Nanobody variants against a cyanobacterial YcfA-like protein

This site on a YcfA-like protein from Cyanobacteriota asks a binder to satisfy several kinds of chemistry at once. A strand offers backbone hydrogen bonds, a neighboring helix mixes aromatic rings with polar side chains, and charges of both signs lie around them.

Target sequence: MTKLTKLVKRFLSEPSELRFSEVYSLLNAFGYQEIRSSGSHHIFRNAQGQNLVVPKTGGKMVKRTYIKQIVYFLELEKWYAEHQDET

Starting nanobody (VHH): EVQLVESGGGLVQPGGSLTLSCAASGFNLSNYIVAWYRQAPGKKRELVAGVLNDELLAYMDSVKGRFTISRDNAKNSVYLQMNSLRAEDTAVYYCAARDIDSRGKKYWGQGTLVTVSS

Predicted starting complex, target first:
């Protein structure tokens, strides 16, 4: 199981929170780069001009609501099922 | 039974405006991520904008400043106000909702056609 596949699995468990650095790493792996931040809101953008807004809480964490959004928007369940065949 | 019904599509000239509506029945939109998608002929479906409650969570660059998404909880509806329309905005527009508490459940409307032509 790759580092990315392990990270996706953590998102799919939909924990109460994850470290912003983990969210940053997952979004980067899916082609999203942070382009700006304003207060607690971090904006990530991919090459197709799609934007995701990621609110950060307590200076370090991302709450379950936004973890679920990322799971939904990136279709992480489909991605994991397609990569599950390799393990 | 869960349904999403889009309305408000039509023919409009470049520079014109339309308001799309998405009405939900059989469930309460307040606990859902709601998004507008569009698909032009021969193109992949693309996200236009998505919200949870009143917070904008996702959007595409090309519609920023022209399209505004809003919610009316009393009517269990979400709206897409489209201004300064361009020929490139021509597409079938779909409303989609995903329950924030239920993984994998995603509901789609049947779509409403928007045509921007001179």
């Amino acid at each position: 199981m790759t580092k990315l596949t392990k990270l996706v699995k953590r998102f799919l468990s939909e924990p109460s929170e994850l470290r912003f650095s983990e969210v940053y790493s997952l979004l980067n792996a899916f082609g999203y780069q942070e382009i700006r931040s304003s207060g607690s809101h971090h904006i990530f953008r991919n090459a197709q001009g799609q934007n995701l807004v990621v609110p950060k809480t307590g200076g370090k964490m991302v709450k379950r609501t936004y973890i679920k959004q990322i799971v939904y928007f990136l279709e992480l369940e489909k991605w994991y099922a397609e990569h599950q065949d390799e393990t | 039974e869960v349904q999403l019904v889009e309305s408000g599509g039509g023919l409009v000239q470049p520079g014109g405006s339309l308001t799309l509506s998405c009405a939900a029945s059989g469930f309460n939109l307040s606990n859902y991520i709601v998004a507008w998608y569009r698909q032009a002929p021969g193109k992949k479906r693309e996200l236009v904008a998505g919200v949870l409650n009143d917070e904008l969570l996702a959007y595409m660059d090309s519609v920023k400043g022209r399209f505004t998404i809003s919610r009316d909880n009393a009517k269990n509806s979400v709206y897409l106000q489209m201004n300064s329309l361009r020929a490139e905005d021509t597409a079938v527009y779909y409303c989609a909702a995903r329950d924030i508490d239920s993984r994998g459940k995603k509901y789609w409307g049947q779509g409403t056609l928007v045509t921007v032509s001179s």

All structures and shifts in binding described here come from computation, not experiment. Residues are numbered sequentially along each chain, with no antibody scheme. At the start, the binder's CDR2 pairs with the target strand at N51 and V53, while CDR1 and CDR3 meet the target helix bearing K68, Q69 and Y72. Each candidate is made from, and compared with, the parent, meaning the best design so far.

1. I33T/K106E is predicted to boost binding and becomes the parent. In CDR1, I33 rests against target Q69 and Y72, whereas threonine hydrogen-bonds to Q69 and lies against both Q69 and F73. In CDR3, glutamate keeps the lysine's contact with target Y72 and adds a hydrogen bond to it. Binder I100 loses contact with target T65. Pairing the helix's polar groups plausibly helps, though neither mutation can be credited alone.

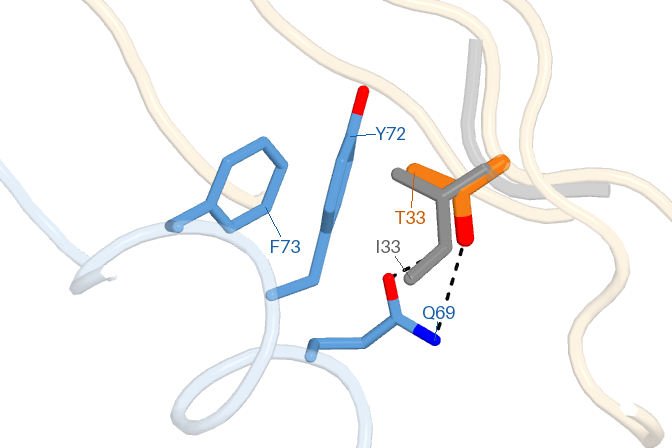
I33T beside target Q69, Y72 and F73, with the old side chain in gray, the new one in orange and target residues in blue. Dashes in these pictures mark polar contacts in a single prediction; the text counts only contacts that most of the models share.

2. L52A scores below the parent. This CDR2 leucine grazes target T65 and Q69, and alanine retains only a faint contact with Q69. Farther away, binder R103 loses its salt bridge to target E77. The leucine's bulk may help seat the binder, but its sparse contacts do not fully explain the result.

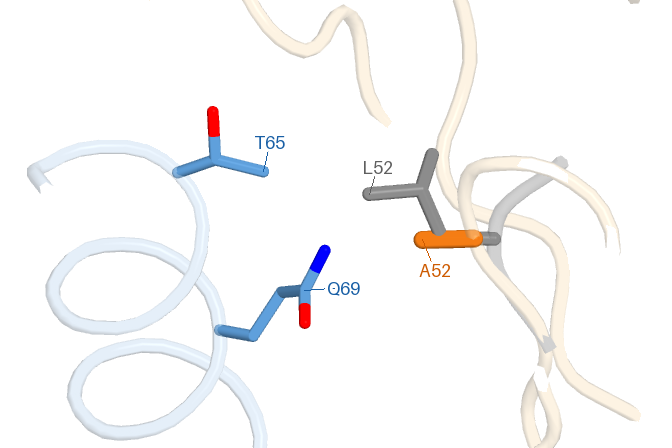
L52A with target T65 and Q69.

3. T33Q/R103Y/E106V underperforms badly in silico. In the parent, T33 and E106 hydrogen-bond to target Q69 and Y72, respectively, while R103 in CDR3 forms salt bridges with target E14 and E77 and a hydrogen bond to the L12 backbone. The candidate cannot be placed reliably on the target. Tyrosine lacks arginine's charge and valine has no polar side chain, so lost polar pairing is a reasonable guess.

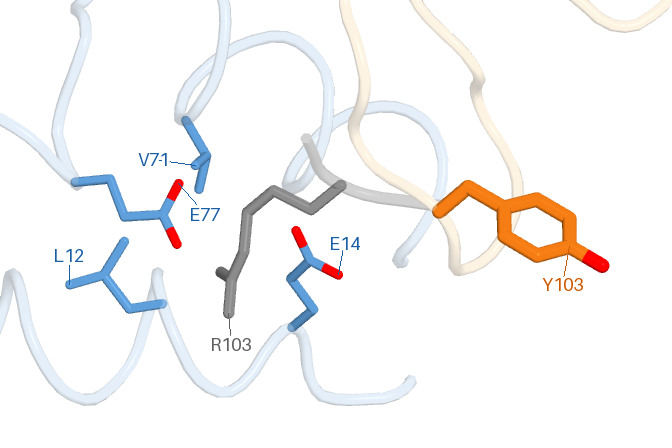
R103Y laid onto the parent's pose, with target L12, E14, V71 and E77.

4. G50F/R103V is computed to be strongly unfavorable. G50 in CDR2 sits just within reach of target F73, where a new ring might not fit, and valine cannot reproduce the salt bridges of binder R103. With no dependable bound structure, either mutation or both could be responsible.

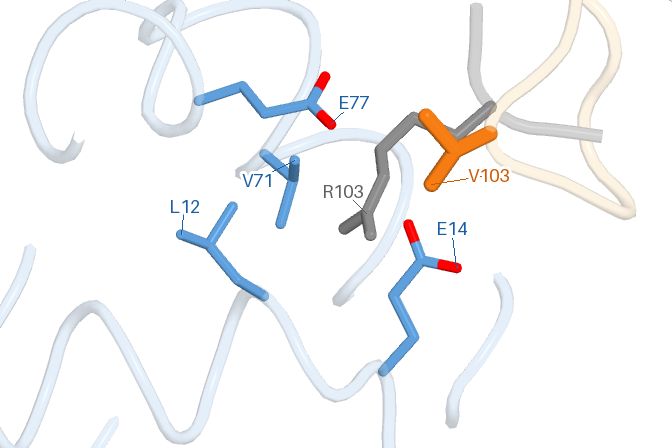
R103V superimposed on the parent's pose, with target L12, E14, V71 and E77.

5. L57G is predicted to diminish binding. The CDR2 backbone still hydrogen-bonds to target V53, but the leucine's packing against target Y66 and Q69 disappears. Binder T33 also lets go of Q69, and binder E55 loses its hydrogen bond to target H41. Strand pairing apparently works better with a side chain that also braces the binder against the helix.

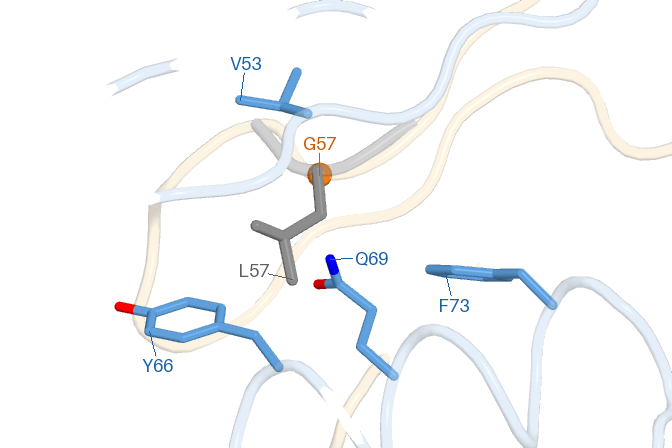
L57G with target V53, Y66, Q69 and F73.

6. G50L/R98F/D101Y scores far below the parent. Before the change, CDR3 residue R98 lies against target Y72, while binder D101 and G50 brush target K68 and F73, respectively. The new contacts are too uncertain to describe. Crowding at position 50 is possible, as is a cost from turning charged loop residues into aromatic ones.

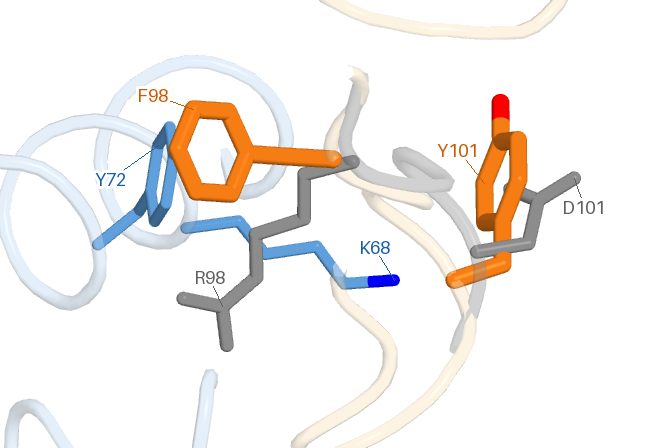
R98F/D101Y laid onto the parent's pose, with target K68 and Y72.

7. A58L is predicted to diminish binding sharply. The methyl group of this CDR2 alanine meets target F73, between binder residues that pair with the target strand. Leucine yields no convincing complex. Since it is also hydrophobic, its size is the likely problem: extra bulk could pry the paired backbones apart.

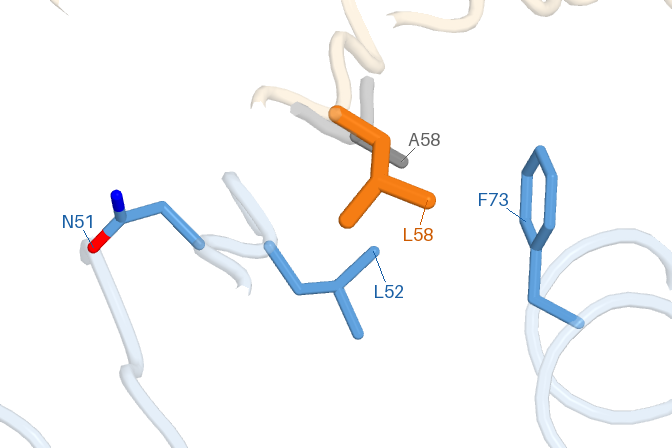
A58L with target N51, L52 and F73.

8. L56R underperforms by a wide margin in silico. L56 in CDR2 makes only glancing contact with target V53, yet the arginine variant has no trustworthy placement. The contacts do not explain so large an effect, although a new charge might disturb the local shape of CDR2.

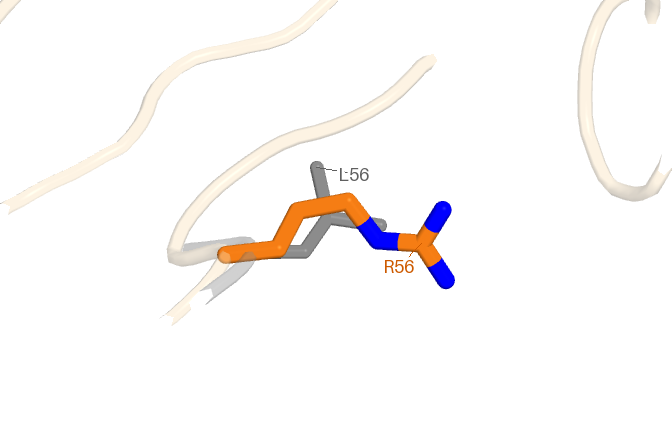
L56R, with no target residue near enough to be drawn.

9. L57I/Y59N is computed to be unfavorable. Both CDR2 positions keep their backbone pairing, with target V53 and N51, respectively. Isoleucine stays against target Q69 but trades Y66 for F73, and asparagine hydrogen-bonds to N51 without the packing that tyrosine supplies. Either change in side-chain fit could account for the drop.

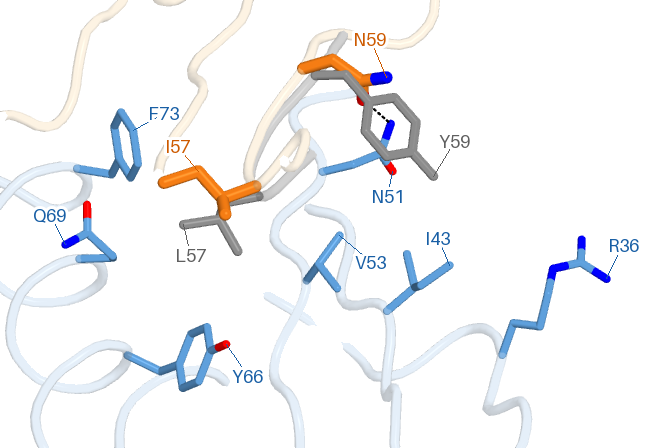
L57I/Y59N with target R36, I43, N51, V53, Y66, Q69 and F73.

10. Y59S scores below the parent. Serine preserves the backbone hydrogen bonds to target N51 but gives up the ring's packing against it. Binder K64 also comes close to target R45, a potentially repulsive pairing. The tyrosine side chain therefore seems to contribute something beyond strand pairing.

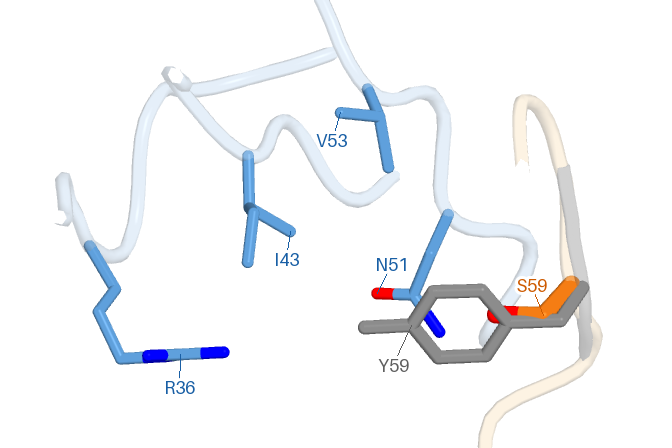
Y59S with target R36, I43, N51 and V53.

11. For Y59T/R98L/D101W, the computed effect is highly unfavorable. The mutations remove the ring resting on target N51, shorten the side chain along target Y72 and replace an acid near target K68 with a bulky indole. No reliable arrangement emerges, so these possible costs cannot be separated.

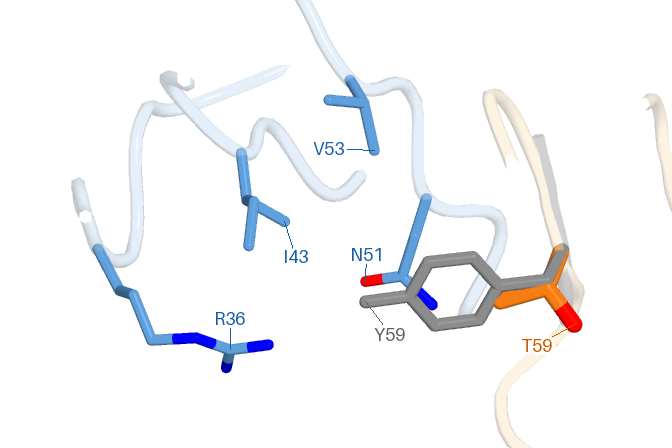
Y59T with target R36, I43, N51 and V53.

12. T33Q/A58N/R103H scores far below the parent. Binder positions 33 and 58, both touching target F73, grow larger, and histidine is shorter and much less often charged than the arginine that engages target E14 and E77. The binding geometry is unresolved. Crowding at 58 would agree with A58L, but all of these mutations may contribute.

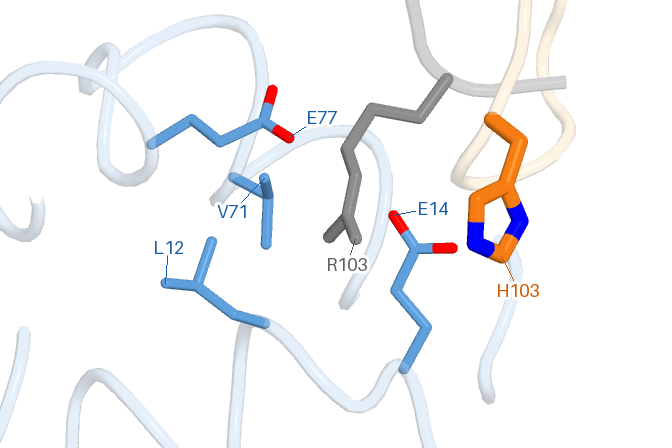
R103H overlaid on the parent's pose, with target L12, E14, V71 and E77.

13. A35V outperforms the parent in silico and is carried forward with I33T/K106E. Alanine at this CDR1 position hardly reaches target F73, whereas valine settles against target Y72. Binder L57 gains contact with F73 as well. A modest increase in hydrophobic volume appears to fill spare room beside the aromatic pair.

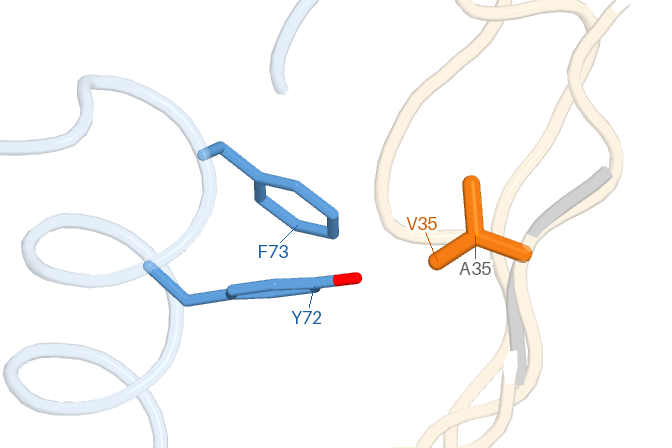
A35V with target Y72 and F73.

14. S102D scores about level with the parent, which is retained. Neither serine nor aspartate at this CDR3 position makes a lasting contact with the target, consistent with the added charge mattering little.

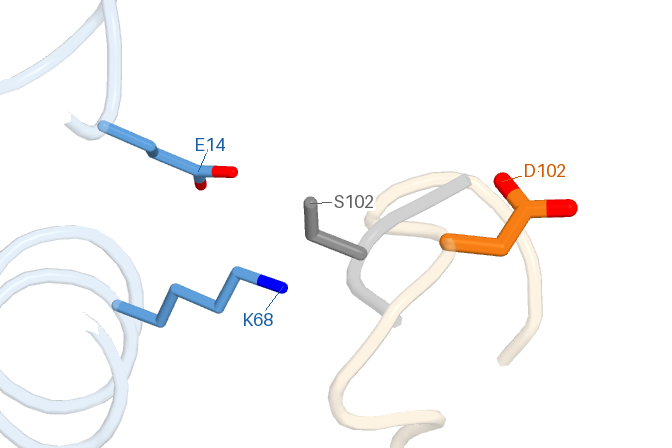
S102D with target E14 and K68.

15. R98K/S102D/E106K is predicted to boost binding and becomes the parent. K98 keeps the arginine's contact with target Y72, and D102 remains unengaged. Position 106 returns to lysine and loses its hold on Y72, and binder Y37 also loses a hydrogen bond to that residue. Meanwhile, binder T33 gains packing against target F73, and binder L52 against target Q69. A better fit along the helix may outweigh the lost bonds. S102D alone is neutral, which points toward the other mutations or their combination without singling one out.

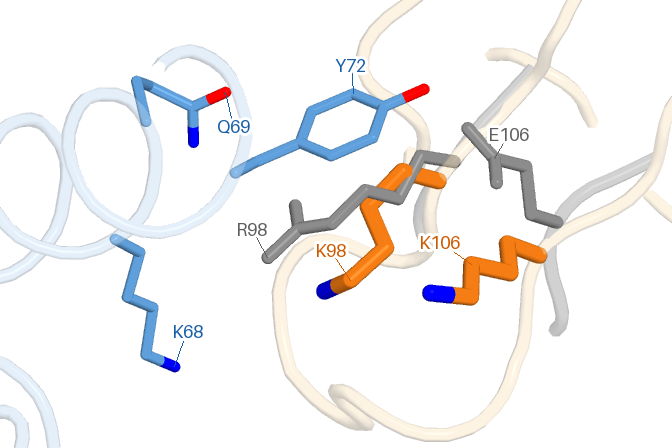
R98K/E106K with target K68, Q69 and Y72.

16. A58Q is computed to be very unfavorable. It replaces the methyl group against target F73 with a long polar side chain, and no credible complex results. Glutamine and leucine differ in polarity but fare alike, suggesting that space is the main constraint here.

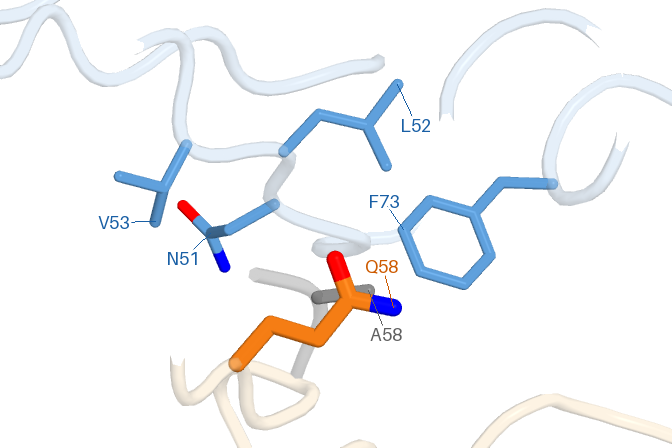
A58Q laid onto the parent's pose, with target N51, L52, V53 and F73.

The best design overall is candidate 15, which differs from the start by I33T/A35V/R98K/S102D. It scores far above the starting nanobody, and its interface is predicted with confidence.

Final sequence: EVQLVESGGGLVQPGGSLTLSCAASGFNLSNYTVVWYRQAPGKKRELVAGVLNDELLAYMDSVKGRFTISRDNAKNSVYLQMNSLRAEDTAVYYCAAKDIDDRGKKYWGQGTLVTVSS

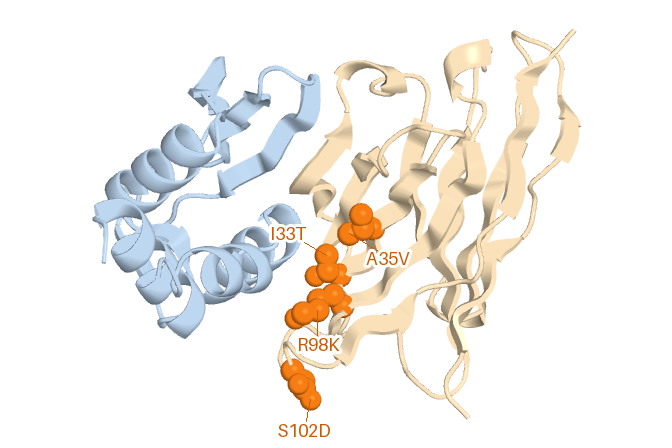
The final complex, with the target in pale blue, the binder in pale orange and the side chains of I33T/A35V/R98K/S102D as orange spheres.

The predictions favor a binder that pairs with the target strand while fitting closely against the helix. In CDR2, this means leucine at 57 to reach target Y66, Q69 and F73, a small alanine at 58, and tyrosine at 59 against target N51. The binder's leucines at 52 and 56 are also preferred over the replacements tried. Along the helix, the favored design offers T33 as a compact hydrogen-bonding partner for target Q69, V35 as a small hydrophobe against Y72 and F73, and the long side chain of K98 beside Y72. A hydrogen bond from binder position 106 appears dispensable, and 102 accepts serine or aspartate.

Around this core, the modelled interface matches charges: binder R103 with target E14 and E77, binder D101 with target K68, and binder D61 with target R45. None of these is tested alone, although every candidate that replaces R103 scores far lower. The predictions argue against enlarging A58, stripping side-chain bulk from 57 or 59, and putting arginine at 56. More tentatively, because these changes come only in combination, they also disfavor large hydrophobic residues at 50, 98 and 101.